# Fitting a nanobody to a WYL domain

The site on this WYL domain-containing protein from Paenibacillaceae posed a mixed chemical problem. Its strands displayed arginines beside aromatic and aliphatic side chains, so a binder had to cover greasy surface while accommodating charges that prefer water. All structures and outcomes here were computed, and none was measured.

Target sequence: MNLSKWIGRDVELIYADADGRLTRRIVRLTRVDEAWAHGFDREKRLPRTFRLDGILAAHPAGVPGGRAQRRLG

Starting nanobody: QVQLQESGGGLVQAGGSLRLSCAASGYTVSTLHHGWYRQAPGKEREFVAAILIDGSTEYADSVKGRFTISRDNAKNTVYLQMNSLKPEDTAVYYCAAFEPGDDDPYQYWGQGTQVTVSS

Structure prediction before any mutation:
């Protein structure tokens, strides 16, 4: 999964936390390195860092023809 | 012990400027994410600005272009420069720090500093 192409954009992530729980987050990505994605969580209005191996799915938020965002979990 | 102490608040006329400071102790400021939040009487606390560990910034739409968050690693301090102040900016301003690498990051909060903008 190549997240670097979406730096500076809002991205919808499906993320597995340390307990294996799946969550959906809308995040403005700011940086992606070898192990981490860094960004700003739009819904919680705070900065977050996500393990790359915990990101199960990602796509740009608000894509035309896409589904409306729903909160998970 | 992580501690945050805000300063620089006060009374200012509309159109004026203030710089808020958030002095960090017990950690190195560049190792945590930081943000400024504000709460007006009778309202929920709202996001103002954030600076992430990598130096990237985010702003609430209502302050974009008027406020600037920054940090000075040598002074271990985070700043909020507030220009073109409006009466709607009147609130208690809180500095916050957030630990990285966790889905539910631990949060540290200052005690707040009052900003009052008169017309």
């Amino acid at each position: 999964m190549n997240l670097s192409k979406w730096i500076g954009r809002d991205v919808e992530l499906i993320y597995a936390d340390a307990d294996g729980r799946l969550t959906r987050r809308i995040v403005r990505l700011t940086r992606v390195d070898e192990a981490w994605a860094h960004g700003f969580d739009r819904e919680k209005r705070l900065p977050r860092t996500f393990r790359l191996d915990g990101i199960l799915a990602a796509h740009p938020a608000g894509v035309p023809g896409g589904r409306a965002q729903r909160r998970l979990g | 012990q992580v501690q945050l102490q805000e300063s620089g608040g006060g009374l200012v006329q509309a159109g004026g400027s203030l710089r808020l400071s958030c002095a960090a102790s017990g950690y190195t400021v560049s190792t945590l994410h930081h943000g400024w939040y504000r709460q007006a009487p009778g309202k929920e606390r709202e996001f103002v600005a954030a600076i992430l560990i990598d130096g990237s910034t985010e702003y609430a739409d209502s302050v974009k272009g008027r406020f600037t968050i920054s940090r000075d690693n040598a002074k271990n301090t985070v700043y909020l420069q507030m220009n073109s102040l409006k009466p709607e900016d009147t609130a208690v301003y809180y500095c916050a720090a957030f630990e990285p690498g966790d889905d539910d990051p631990y949060q540290y909060w200052g005690q707040g500093t009052q900003v009052t903008v008169s017309s």

Numbering runs sequentially along each chain, not by an antibody scheme. All substitutions were in the binder, and target residues are labelled as such. Each mutant was built from, and compared with, the best design so far, called the incumbent.

## CDR2 and the surface around target Thr30

Introducing Asp54 to Tyr in CDR2 and Asp104 to Gln in CDR3 gave no real shift in predicted binding. Tyr54 lost the aspartate's hydrogen bond to target Thr30, stayed against target Arg31 and reached target His38, possibly an even trade. Position 104 only grazed the target either way. The starting design remained the incumbent.

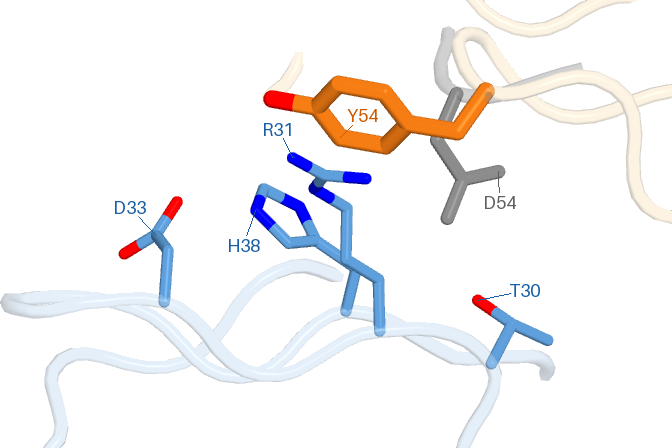
Asp54 to Tyr, with the old side chain gray, the new one orange, and target Thr30, Arg31, Asp33 and His38 blue. These views use one predicted model apiece and draw its polar contacts as dashes; the description keeps to bonds found in a majority of the models.

For Ser56 to Lys in CDR2, the computed verdict was detrimental. The serine had rested against target Thr30 and hydrogen-bonded to it, whereas the mutant could not be placed reliably. A long cation may have been a poor replacement for a small hydroxyl on this arginine-rich face.

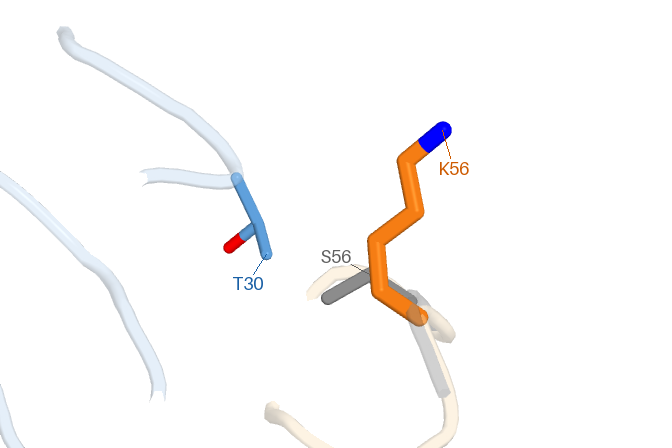
Ser56 to Lys beside target Thr30.

Leu52 to Phe in CDR2, with Pro105 to Asp in CDR3, was a predicted setback. Leu52 had covered target Thr30, Gly39 and Pro47, while Pro105 only brushed the surface. No dependable pose emerged, so a rigid ring fitting badly and a loop loosened by losing proline were both plausible causes.

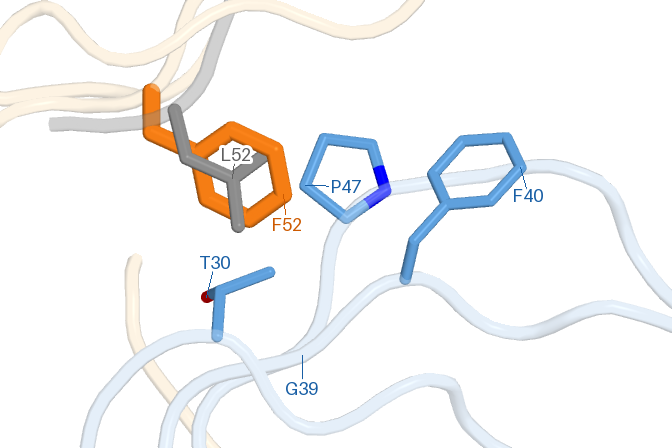
Leu52 to Phe among target Thr30, Gly39, Phe40 and Pro47.

## CDR3 near target Tyr15, CDR2 near target Phe40

Changing Asp103 to Ser in CDR3 brought an improvement in predicted binding. The aspartate had lain against target Tyr15, close to the like charge of target Asp17. Serine kept the Tyr15 contact and a backbone hydrogen bond to target Arg48, and added contact with target Phe50. Relief of repulsion was the likely reason: even a basic surface can have locally acidic spots. This mutant became the incumbent.

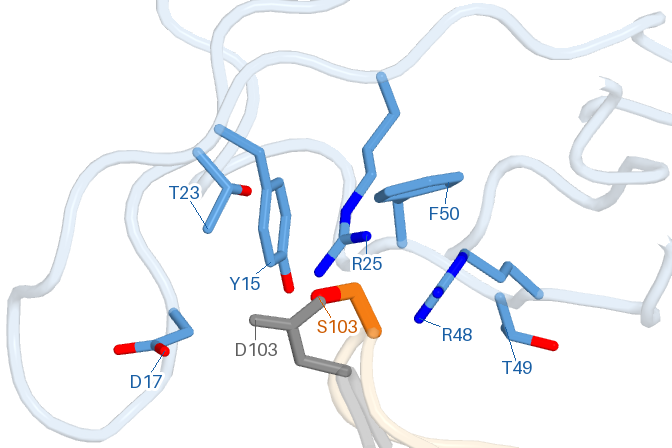
Asp103 to Ser, with target Tyr15, Asp17, Arg48 and Phe50.

The modelled verdict on Ala50 to Lys plus Ser56 to Tyr, both in CDR2, was strongly detrimental. Ala50 had sat against target Phe40, and Ser56 against target Thr30. The mutant had no trustworthy pose, but enlarging two small contact residues could have crowded the interface.

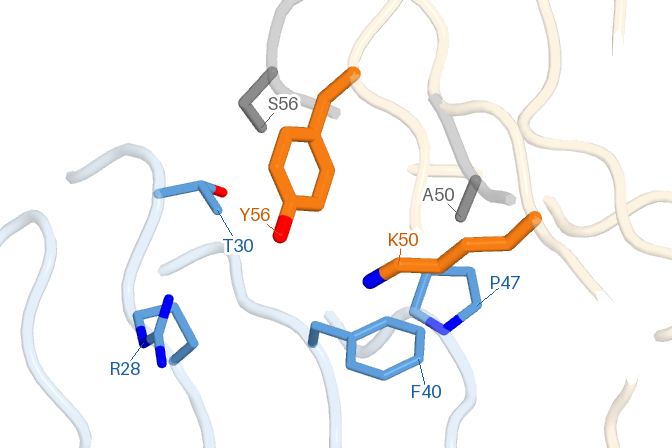
Ala50 to Lys and Ser56 to Tyr, with target Arg28, Thr30, Phe40 and Pro47.

Asp54 to Ser with Ser103 to Arg was expected to be a major setback. The pair replaced a hydrogen-bond partner of target Thr30 and the small residue touching target Tyr15 and Phe50. Both substitutions made the binder more positive against a basic surface, a possible cause that the uncertain pose could not confirm.

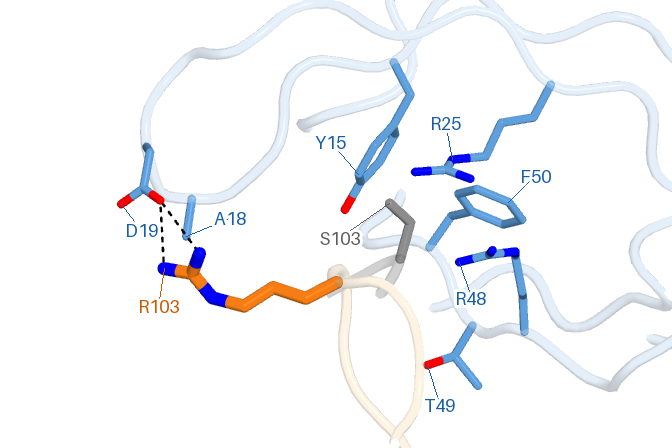
Ser103 to Arg, with target Tyr15, Arg25, Arg48 and Phe50.

Putting in Glu58 to Ile in CDR2 and Pro105 to Ile produced a steep decline in predicted binding. Glu58 had formed salt bridges with target Arg28 and Arg42 and leaned on target Phe40, while Pro105 now touched target Leu46. Isoleucine cannot form those bridges, which may explain why no convincing complex appeared, although the proline was lost too.

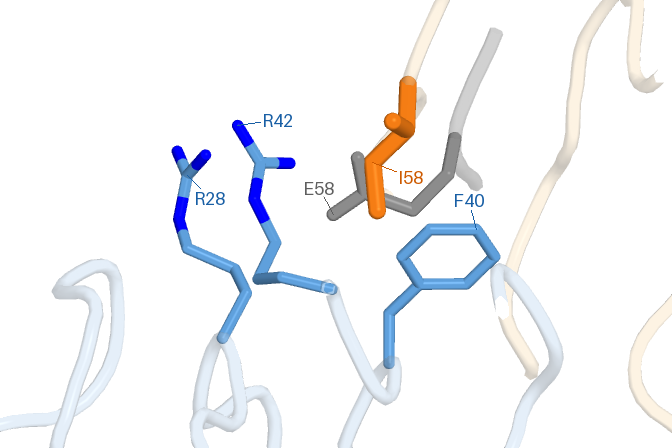
Glu58 to Ile, with target Arg28, Phe40 and Arg42.

## CDR1 and CDR3 along the target's Pro47 strand

On His33 to Leu in CDR1 with Phe98 to Ile in CDR3, the prediction was heavily unfavorable. Both rings had rested on target Pro47, with His33 also hydrogen-bonding to target Thr49 and Phe98 touching target Leu46. The mutant's placement was unresolved. Aromatic faces often stack well on proline, and branched side chains may have been poor stand-ins.

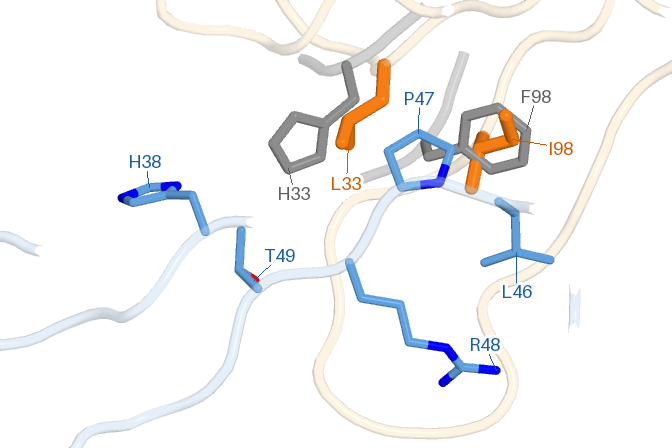
Phe98 to Ile and His33 to Leu, with target His38, Leu46, Pro47 and Thr49.

Ser103 to Ala with Pro105 to Val was, by prediction, a wash. Neither new residue held a steady contact, although their predecessors had touched target Tyr15, Phe50, Arg48 and Leu46. The contacts did not explain why this cost so little. The incumbent stayed.

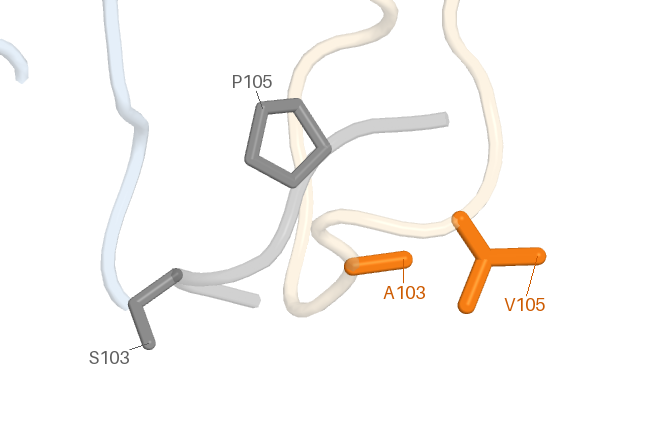
Ser103 to Ala and Pro105 to Val, with the old binder laid onto the new pose and no target residue near enough to draw.

Combining Glu58 to Leu with Ser103 to Trp gave a large drop in modelled binding. Leucine removed the charge paired with target Arg28 and Arg42, while tryptophan added considerable bulk at the position facing target Tyr15 and Phe50. Either could have been responsible, and there was no reliable pose to inspect.

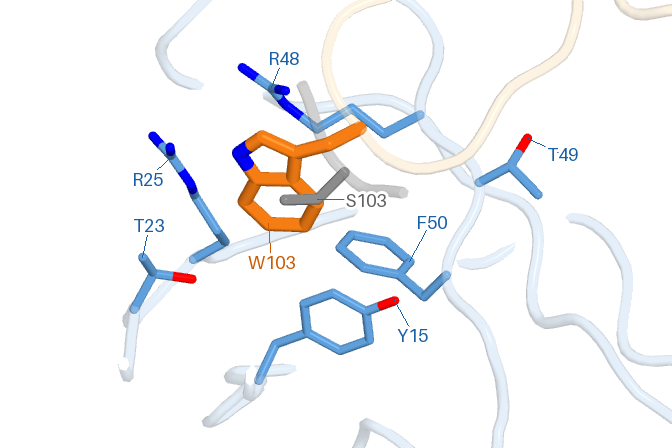
Ser103 to Trp, with target Tyr15, Thr23, Arg25 and Phe50.

The mutant carrying Ser103 to Phe and Asp104 to Met was computed to be detrimental. In the incumbent, Asp104 formed salt bridges with target Arg25 and Arg48, which methionine could not replace. The ring may also have fitted poorly beside target Tyr15, though the mutant's geometry remained uncertain.

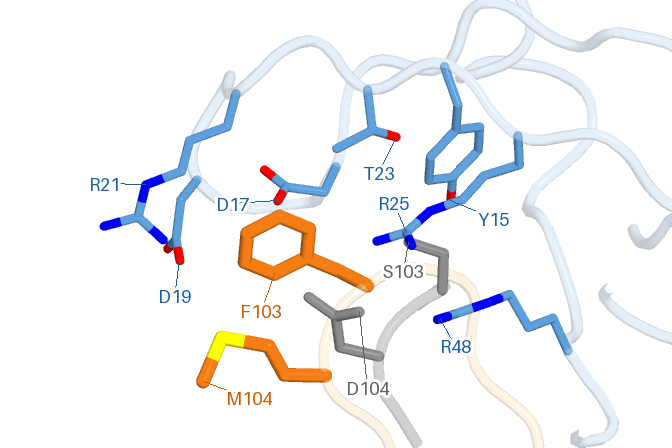
Ser103 to Phe and Asp104 to Met laid onto the earlier design's pose, with target Tyr15, Asp17, Arg25 and Arg48.

His33 to Phe with Ser103 to Gln was a predicted improvement. Phe33 kept a ring on target Pro47 but gave up the hydrogen bond to target Thr49. Gln103 retained serine's contacts and added hydrogen bonds to target Thr23 and Arg25, plus a backbone-to-backbone bond with target Thr49. Elsewhere, Leu52 lost touch with target Pro47, and Asp54 with target Arg31. A neutral amide reaching new polar partners plausibly outweighed these losses, but neither substitution was tested alone. Both entered the incumbent.

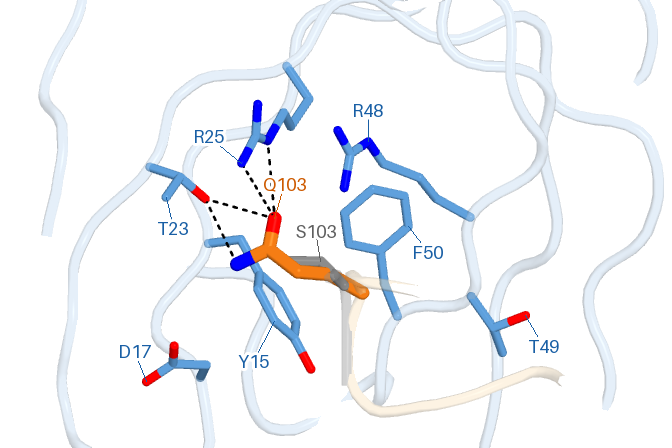
Ser103 to Gln, with target Tyr15, Thr23, Arg25, Arg48, Thr49 and Phe50.

Introducing Phe33 to Leu and Asp104 to Glu led to a sharp decline in expected binding. The ring on target Pro47 was removed, and the acid paired with target Arg48 grew by one carbon. No credible pose resulted. Leu33 had now appeared in two poor mutants, suggesting a preference for a ring without proving it.

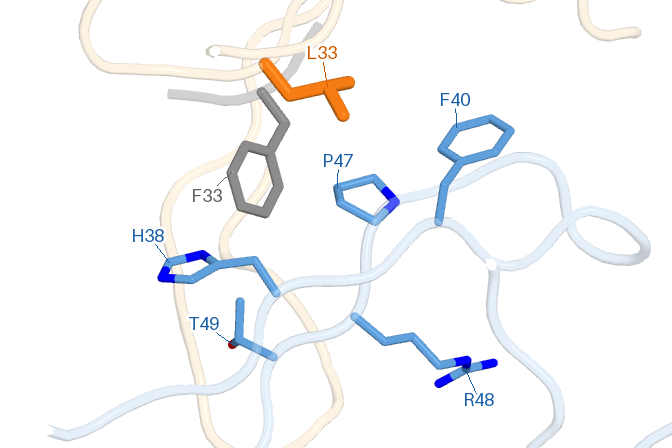
Phe33 to Leu, with target His38, Phe40, Pro47 and Thr49.

## The CDR3 tip and the CDR2 face

For Ser56 to Arg with Asp102 to Ala in CDR3, the computed verdict was severely detrimental. Ser56 by then only skimmed target Arg28 and Thr30. Asp102, however, hydrogen-bonded to target Tyr15 and the backbone of target Ala18, and formed a salt bridge with target Arg51. The mutant could not be positioned with confidence. Stripping that network was a reasonable suspect, as was another cation at position 56.

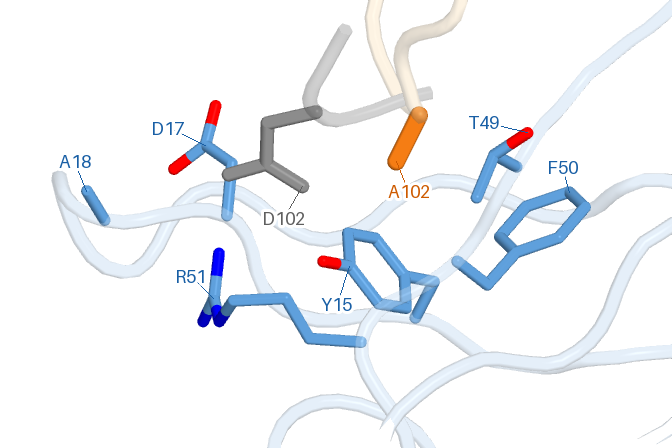
Asp102 to Ala, with target Tyr15, Asp17, Ala18 and Arg51.

Leu32 to Asn in CDR1 with Leu52 to Met was predicted to be a large improvement. Position 32 made no stable contact before or after. Leu52 had been touching only target Thr30, whereas Met52 also reached target Gly39, Phe40 and Pro47, and Phe33 gained contact with target His38. Flexible, unbranched methionine probably followed this surface more closely, although an indirect contribution from Asn32 could not be excluded. Both were carried forward.

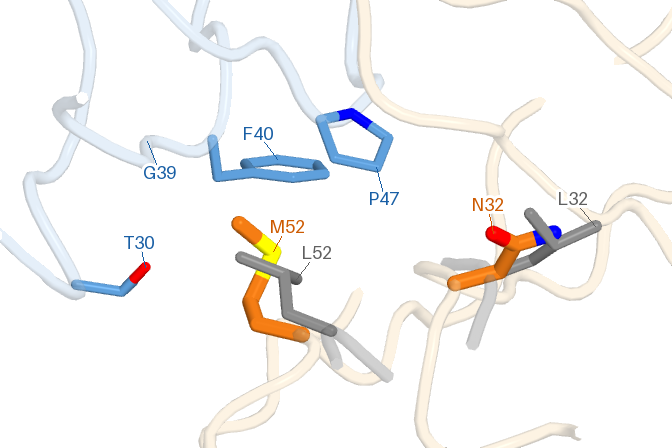
Leu52 to Met and Leu32 to Asn, with target Thr30, Gly39, Phe40 and Pro47.

Pairing Glu58 to Asp with Gly101 to Ser in CDR3 caused a large fall in predicted binding. Glu58 had bridged target Arg28 and Arg42, and the Gly101 backbone had hydrogen-bonded to target Thr49. Aspartate may have been too short despite its charge, or serine may have disfavored a backbone shape open to glycine. The pose was too uncertain to say.

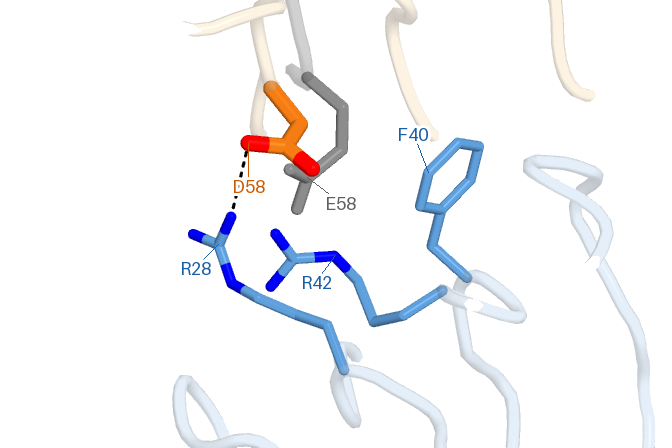
Glu58 to Asp, with target Arg28, Phe40 and Arg42.

## The whole interface

The best design carried Leu32 to Asn, His33 to Phe, Leu52 to Met and Asp103 to Gln, the last by way of serine. Its predicted binding was far better than the starting design's, and its interface was modelled with confidence.

Final nanobody: QVQLQESGGGLVQAGGSLRLSCAASGYTVSTNFHGWYRQAPGKEREFVAAIMIDGSTEYADSVKGRFTISRDNAKNTVYLQMNSLKPEDTAVYYCAAFEPGDQDPYQYWGQGTQVTVSS

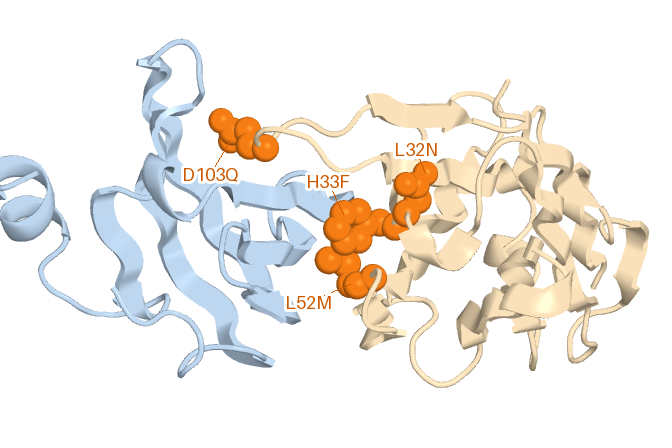
The final complex, with the target pale blue, the binder pale orange and side chains that differ from the start as orange spheres.

The predictions favored close nonpolar cover over target Phe40, Leu46 and Pro47: rings at binder positions 33 and 98, flexible Met52, small Ala50 and framework Phe47. Framework Tyr37 added a hydrogen bond to the backbone of target Arg45.

Around that center, they favored acids with specific partners: Glu58 for target Arg28 and Arg42, Asp102 for target Arg51, and Asp104 for target Arg48. Position 103, near target Asp17, did better with a neutral residue of modest size, with glutamine offering the richest hydrogen bonding.

They disfavored long or bulky residues at 50 and 56, leucine at 33, phenylalanine at 52, arginine or aromatics at 103, and shortening or neutralizing Glu58. Of these, only Lys56 was tested alone, so the other warnings rest on paired substitutions.